The target is an ArsR family transcriptional regulator from Halobacteria, possibly a single domain of the full protein. Its site runs from a pair of helices and the loop between them across to two strands and a neighboring loop. The binder is a 123-residue nanobody, numbered sequentially along its chain rather than by an antibody scheme. Every structure and outcome here is computed, with no measured affinity behind it.

Target sequence: MSTSETVTSDTSPESGWEPVRELPPSAKLVAKVLEYNGSLTQSQLAEETLLPPRTVRYALSRLEEVGVVESRFSFADARKRIYSLTIE

Starting nanobody: QVQLQESGGGLVQAGGSLRLSCAASGRTSDLKSMGWFRQAPGKEREFVTAIIWDGDRTNYADSVKGRFTISRDNAKNTAYLQMNSLKPEDTAVYYCAGSTEYTWRREDLYDYWGQGTQVTVSS

Co-folded model of the target and the binder:
């Protein structure tokens, strides 16, 4: 695709979610659960999504690859990762 | 490291209004969100609303949307809960809570809690 098409069509408020459109249903669910609850740990995501922990981990990996989710270590417990949407 | 103190609870007639305050002290720069939870007699504590500490983003439980408004005053390190059109089912102990995470609904990510303030709505 030409670069001009990419520049003009992706500036809408919904363009931050566009990379999620191509991801599996599990990643879409994880992203929506993060939108609803705010930042969560992997175990809390498994609780909220009712997905197997391995599926949640894979979904998070896919979301991180496209830059929709980021992680950091919890301030309260540095052994826990907290996952957040980078988009609104 | 952070202390939270609620105020503003009381008895009010159905249809009335109350404003709760939650004053934060201590290492308030660690807070990323503040929220309100409530617990009615015989029920589990439930999410009411939360606000991101240094932004305008808010989140509301469906049962309070359109009636309750959360706001904050950074100069006073205080969050407010304006409760309008109160109903008897809003009767509960209201707890202010604070988190070092950008979170809204899950109480298990809130590390700091106030003592609670009673709100009673009579019919």
């Amino acid at each position: 695709m030409s670069t001009s098409e990419t520049v003009t069509s992706d500036t809408s408020p919904e363009s931050g979610w566009e990379p999620v459109r191509e991801l599996p249903p599990s990643a879409k669910l994880v992203a929506k659960v993060l939108e609803y609850n705010g930042s969560l740990t992997q175990s809390q995501l498994a609780e909220e999504t009712l997905l197997p922990p391995r599926t949640v981990r894979y979904a998070l990996s896919r979301l991180e690859e496209v830059g929709v989710v980021e992680s950091r270590f919890s301030f309260a417990d540095a052994r826990k990762r907290i996952y957040s949407l980078t988009i609104e | 490291q952070v202390q939270l103190q609620e105020s503003g609870g009381g008895l009010v007639q159905a249809g009335g209004s109350l404003r709760l305050s939650c004053a934060a002290s201590g290492r308030t720069s660690d807070l990323k969100s503040m929220g309100w939870f409530r617990q009615a007699p015989g029920k589990e504590r439930e999410f009411v609303t939360a606000i991101i500490w240094d932004g305008d983003r808010t989140n509301y439980a469906d049962s309070v949307k359109g009636r309750f408004t959360i706001s904050r005053d950074n100069a006073k390190n205080t969050a407010y809960l304006q409760m309008n059109s109160l109903k008897p089912e809003d009767t509960a102990v209201y707890y202010c809570a604070g988190s070092t995470e950008y979170t809204w609904r899950r109480e298990d990510l809130y590390d700091y809690w106030g003592q609670g303030t009673q709100v009673t709505v009579s019919s």

## Trial 1: positions 101, 103 and 109

As far as binding goes, E101S, T103A and L109G together are predicted to be highly detrimental. All sit in the binder's third hypervariable loop, CDR3. E101 forms a salt bridge with target R72, hydrogen-bonds to the F75 backbone and rests against I82. T103 bonds to the backbone of target N37 and S39, while L109 covers L40 and Q44. The smaller replacements probably surrender much of this, and the variant finds no reliable placement.

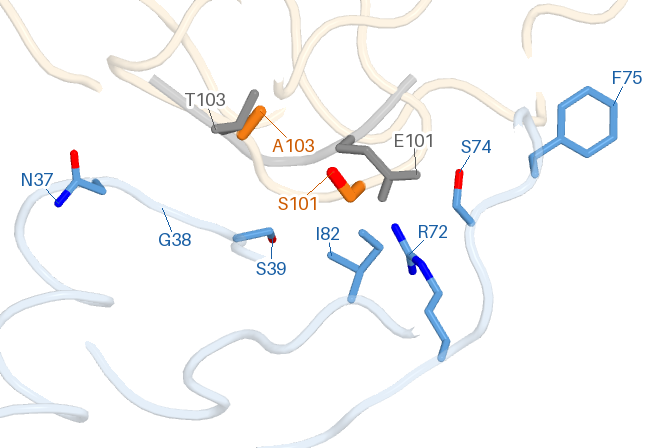
E101S and T103A near target N37, S39 and R72, with old side chains gray, new ones orange and target residues blue. Dashes in these pictures mark polar contacts in a single prediction; the text counts only contacts that most of the models share.

## Trial 2: position 106

With R106T in place, the binder is expected to bind far worse. R106 lies along target L40 and Q44 and forms salt bridges with E47 and E48. Threonine is short and uncharged, which may be why the complex becomes uncertain.

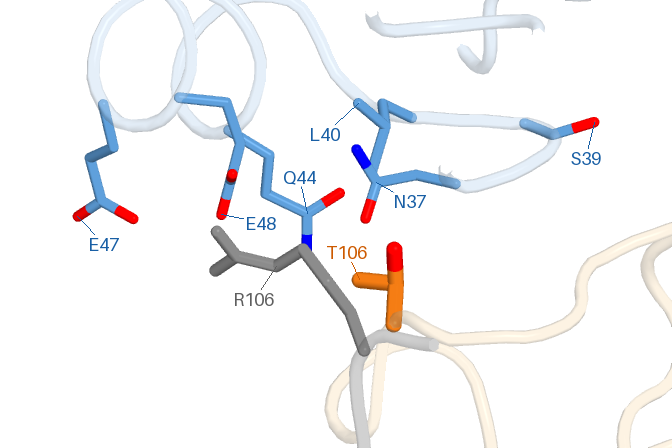
R106T beside target L40, Q44, E47 and E48.

## Trial 3: position 103

Predicted affinity after T103H stands below that of the running best, still the starting design. Threonine's compact hydroxyl-bearing side chain reaches the target backbone at N37 and S39. A histidine ring may fit poorly there, though no dependable structure emerges to check.

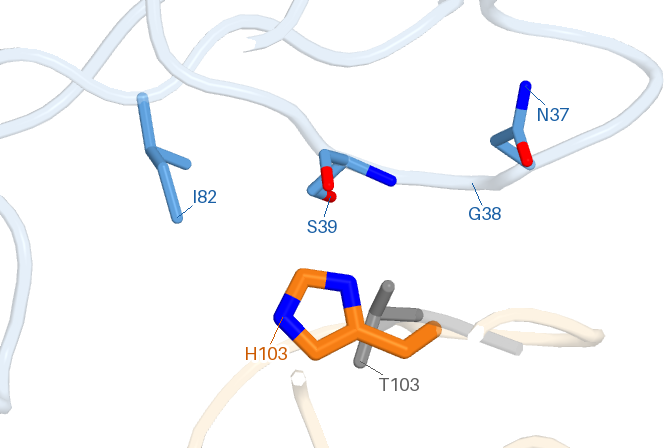
T103H beside target N37, G38 and S39.

## Trial 4: positions 30, 57 and 103

Should D30I, R57Y and T103S be adopted, the target is predicted to be held more weakly. D30, in CDR1, only grazes target F75, and R57, in CDR2, has no lasting contact. Serine keeps threonine's hydroxyl, but the variant cannot be placed reliably and the cause stays open.

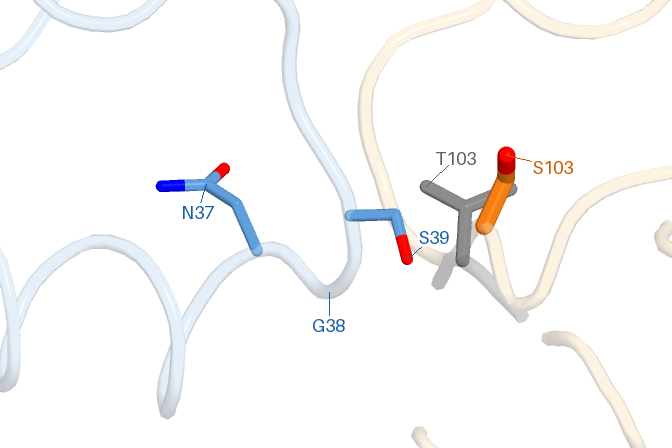
T103S beside target N37, G38 and S39.

## Trial 5: position 106

The R106W mutant has greatly diminished computed binding. Tryptophan offers plenty of surface but no charge for target E47 and E48, and its binding geometry is unresolved. Bulk apparently cannot replace the salt bridges.

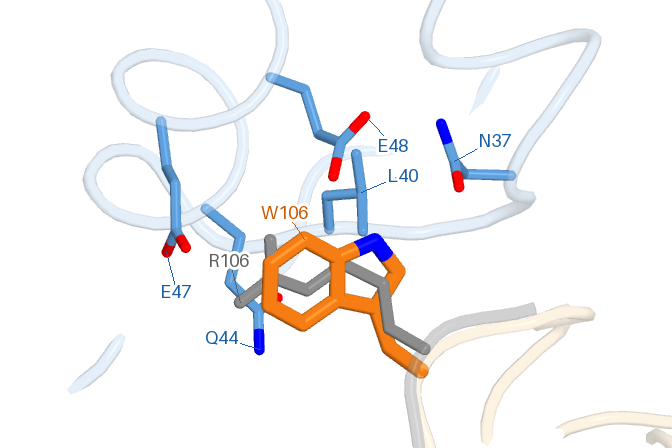
R106W beside target Q44, E47 and E48.

## Trial 6: position 57

For binding, R57Y alone is predicted to be very harmful. Arginine makes no steady contact here and the variant has no trustworthy placement, so contacts do not explain the loss.

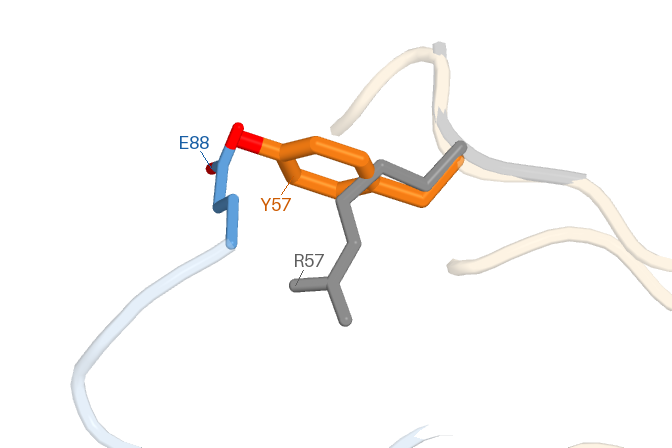
R57Y near target E88, with the variant laid onto the earlier design's pose.

## Trial 7: positions 100, 102 and 106

With T100M, Y102T and R106K, the binder is expected to bind worse. M100 still touches target F75, and T102 keeps the backbone bonds to S39 while adding a side-chain bond. K106 pairs with target E48 but loses E47 and Q44, suggesting that lysine only partly replaces arginine's broad charged tip. Binder E101, T103 and L109 also lose contacts, so no single substitution can be blamed.

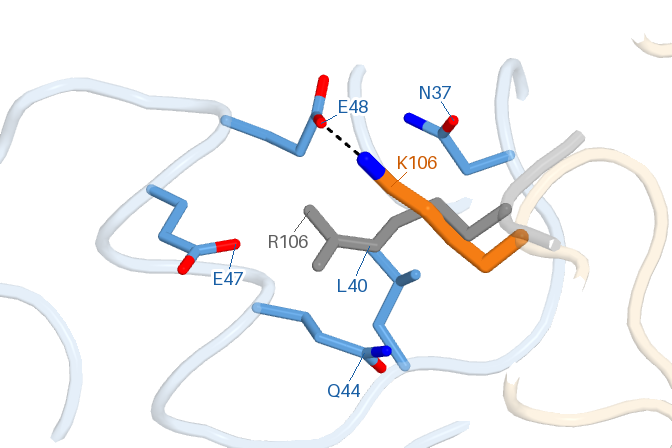
R106K beside target L40, E47 and E48.

## Trial 8: position 57

Modelled affinity after R57K stands about level with the running best, which stays unchanged. Neither side chain holds a steady contact. Since lysine is tolerated and tyrosine is not, positive charge may help from a distance against this acidic target.

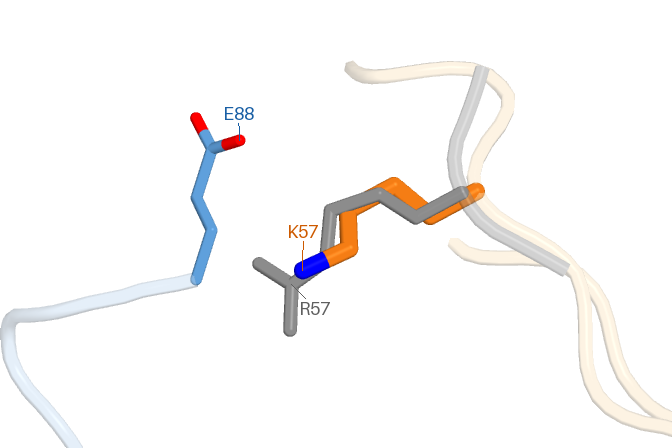
R57K near target E88.

## Trial 9: positions 101, 103 and 109

Should E101V, T103G and L109R be adopted, the predicted hold on the target is far weaker. Valine cannot pair with target R72, glycine has no hydroxyl for N37 and S39, and arginine brings charge against L40. Any of these could matter, as the complex is too uncertain to inspect.

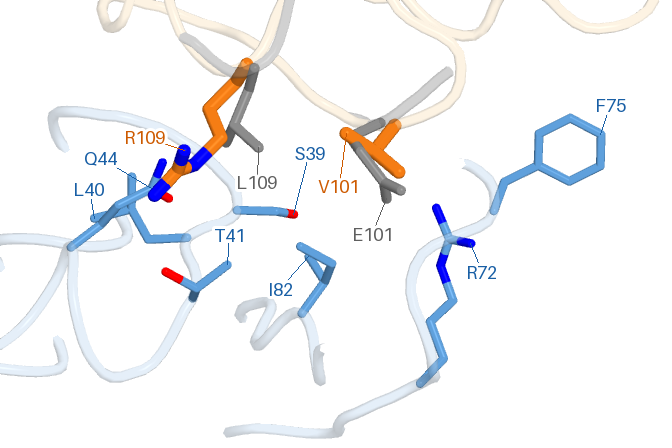
L109R and E101V near target L40, Q44 and R72, with the variant laid onto the earlier design's pose.

## Trial 10: positions 57, 105 and 106

In the mutant carrying R57D, R105I and R106L, computed binding is sharply diminished. R105 lies against target Y36 and hydrogen-bonds to both its side chain and backbone, bonds that isoleucine cannot supply. Leucine cannot form R106's salt bridges either. Removing three positive charges and adding a negative one plausibly accounts for the unsettled complex.

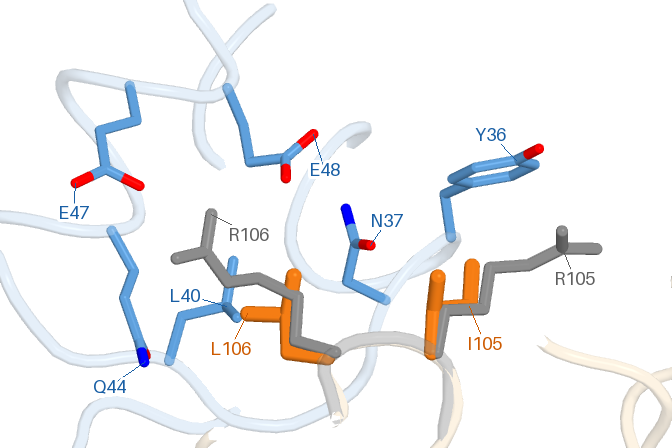
R106L and R105I near target Y36, E47 and E48, with the variant laid onto the earlier design's pose.

## Trial 11: position 102

As far as binding goes, Y102R is predicted to be beneficial, and it joins the running best. Both residues bond to target S39 through their backbone, so direct contacts do not explain the gain. The extra positive charge may suit the acidic target.

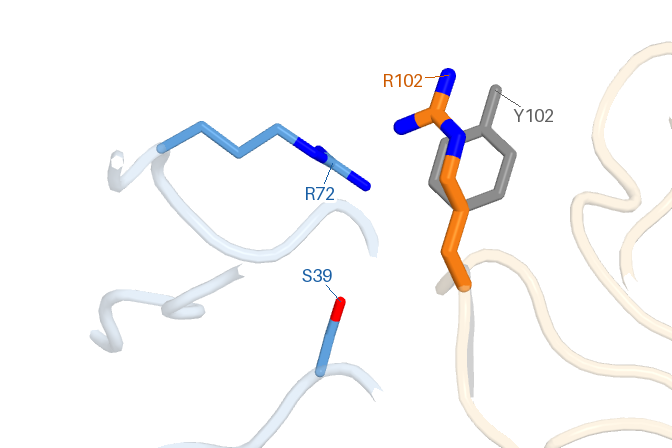
Y102R near target S39 and R72.

## Trial 12: position 101

With E101D in place, the binder is expected to bind worse. Aspartate keeps the salt bridge to target R72 and the contact with I82 but loses the F75 backbone bond. In these surroundings, the shorter side chain seems unable to reach both polar partners.

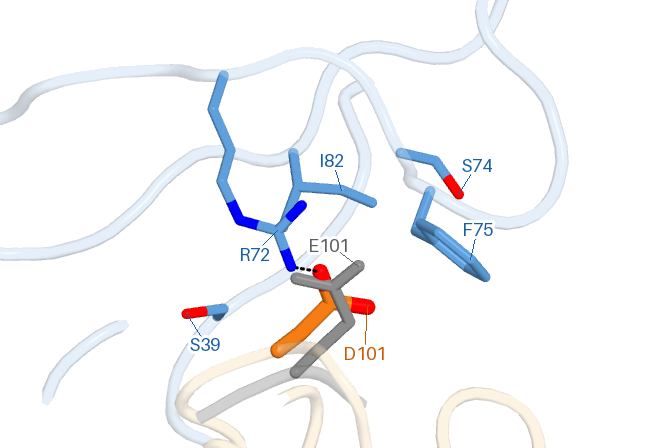
E101D among target R72, F75 and I82.

## Trial 13: positions 100, 101, 102 and 109

Predicted affinity after T100Y, E101D, R102F and L109N stands above that of the running best, and all four carry forward. Y100 stays against target F75 but loses a backbone bond that T100 was making to R72. D101 now leaves R72, bonding to S74 and the F75 backbone. F102 adds contact with G38, whose lack of a side chain leaves room for a ring. N109 trades leucine's nonpolar contacts for hydrogen bonds to Q44 and the S39 backbone.

Binder N59 and T103 lose their bonds to the target backbone. The gain belongs to the combination, and the contrast with E101D alone suggests that aspartate's value depends on its neighbors.

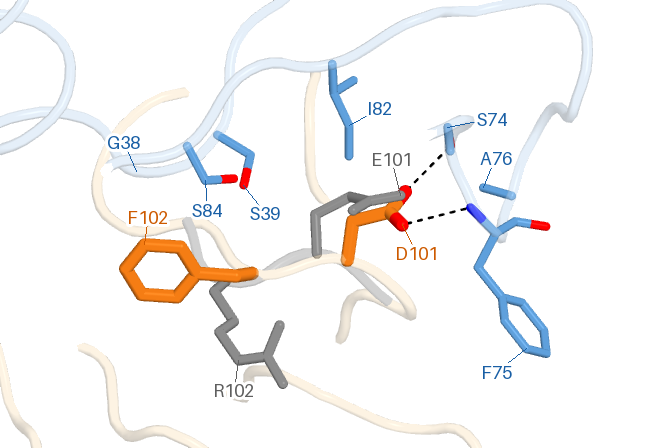
E101D and R102F near target G38, S39, S74 and F75.

## Trial 14: positions 30, 34 and 59

Should D30A, M34V and N59Q be adopted, the target is predicted to be held more tightly, so this becomes the running best. Binder N59 by now only brushes target E35 and Y36, whereas the longer glutamine bonds to the E35 backbone. A30 gives up a contact with F75, position 34 has no steady contact either way, and R105 loses its bond to the Y36 backbone. The new bond is a plausible contributor, though not isolated here.

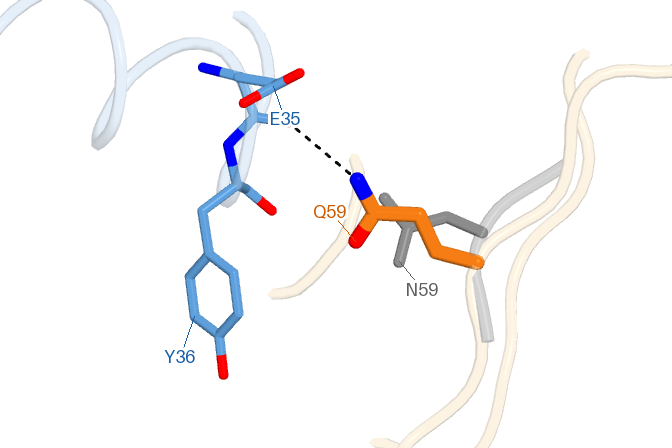
N59Q beside target E35 and Y36.

## Trial 15: positions 101, 103, 105 and 111

The mutant combining D101N, T103S, R105F and D111N shows greatly diminished predicted binding. Binder T103 and D111 make only glancing contacts at this stage, but D101 bonds to target S74 and F75, and R105 to Y36. Disturbing those anchors may be why no convincing complex forms.

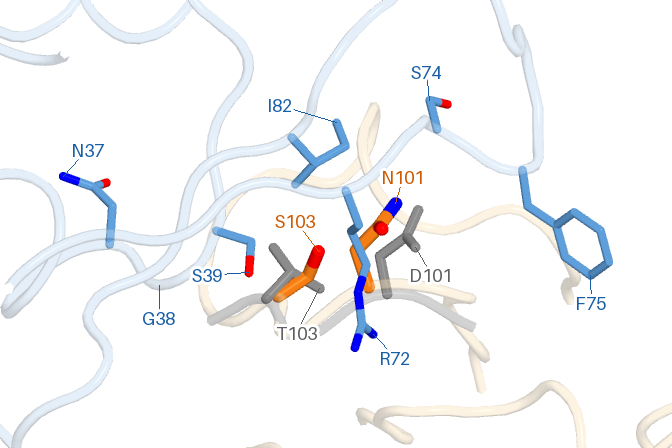
D101N and T103S near target N37, S39, S74 and F75.

## Trial 16: position 101

For binding, D101N alone is computed to be highly detrimental. Asparagine bonds to target R72 but abandons S74, F75 and I82. It replaces one accepting oxygen with a hydrogen-bond donor, so this spot appears to need a carboxylate.

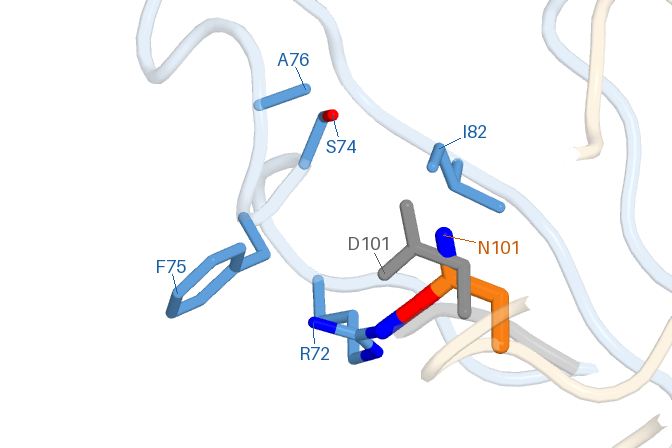
D101N among target R72, S74, F75 and I82.

## Trial 17: position 59

With Q59L in place, the binder is expected to bind far worse. Leucine's side chain cannot bond to the target E35 backbone, and binder D101 also loses its F75 bond. Contacts gained by binder R105, D108 and D111 apparently do not compensate, supporting a role for glutamine's amide.

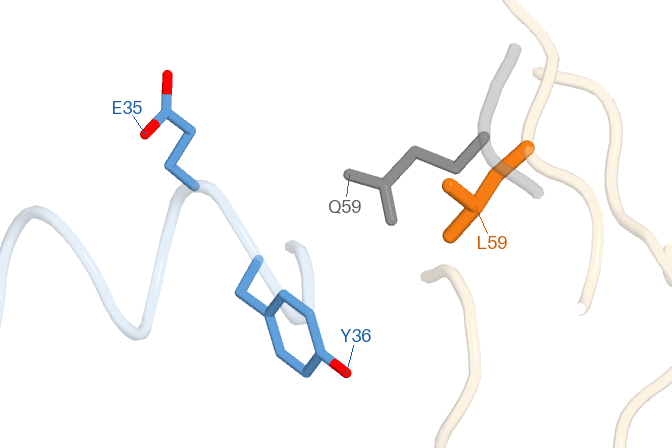
Q59L beside target E35 and Y36.

## Trial 18: position 105

Predicted affinity after R105W stands far below that of the running best. Arginine both lies against target Y36 and hydrogen-bonds to it. A rigid, uncharged ring system may be unable to do both, although the variant's placement is too doubtful to tell.

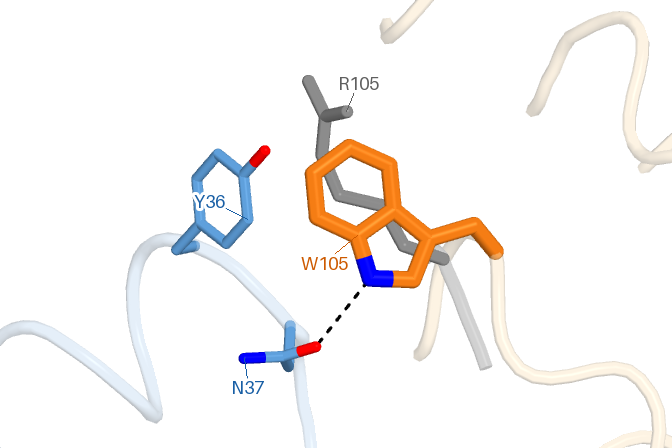
R105W beside target Y36 and N37.

## Trial 19: positions 59, 100, 102 and 109

Should Q59R, Y100S, F102L and N109S be adopted, the predicted hold is much weaker. R59 loses the bond to target E35, L102 the contact with G38, and S109 the bonds to S39 and Q44. Binder D101 also lets go of S74 and F75. S100 keeps touching F75 and gains a backbone bond to R72, but this and new bonds elsewhere seem insufficient.

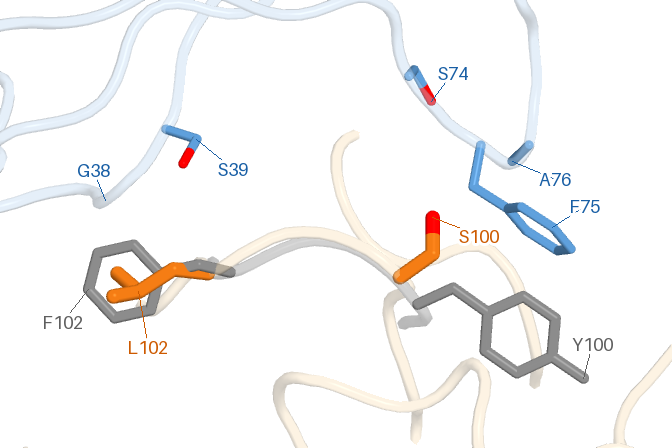
F102L and Y100S near target G38, S39 and F75.

## What the target wants

The best design comes from trial 14 and carries D30A, M34V, N59Q, T100Y, E101D, Y102F and L109N. It is predicted to bind far better than the start, with a confidently modelled interface.

Final nanobody: QVQLQESGGGLVQAGGSLRLSCAASGRTSALKSVGWFRQAPGKEREFVTAIIWDGDRTQYADSVKGRFTISRDNAKNTAYLQMNSLKPEDTAVYYCAGSYDFTWRREDNYDYWGQGTQVTVSS

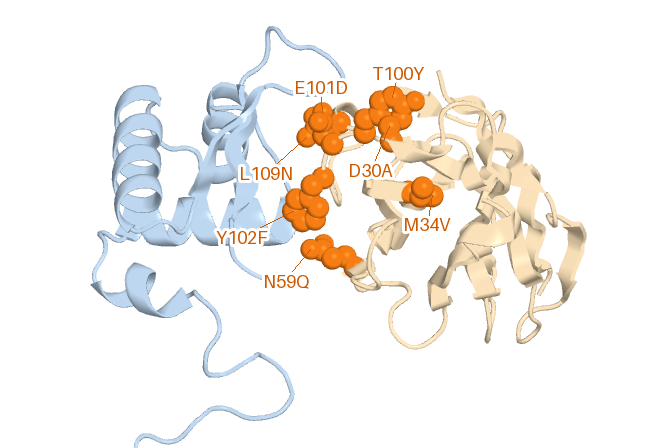
The final complex, with the target pale blue, the binder pale orange and side chains that differ from the start as orange spheres.

The predictions favor an interface carried by CDR3. They prefer arginine at binder position 106 for target E47 and E48, arginine at 105 for Y36, and a carboxylate at 101 by the S74–F75 loop, with the best length depending on its neighbors. The backbones of binder 102 and W104, the latter never varied, pair with target S39 and N37. Rings at 100 and 102 and an asparagine at 109 are favored as a set with D101, while glutamine at 59 reaches the target E35 backbone.

The predictions argue against neutralizing 101, putting uncharged residues at 105 or 106, or making 59 nonpolar. They also favor keeping threonine at 103 and a positive charge at 57, even though neither holds a steady contact in the final design.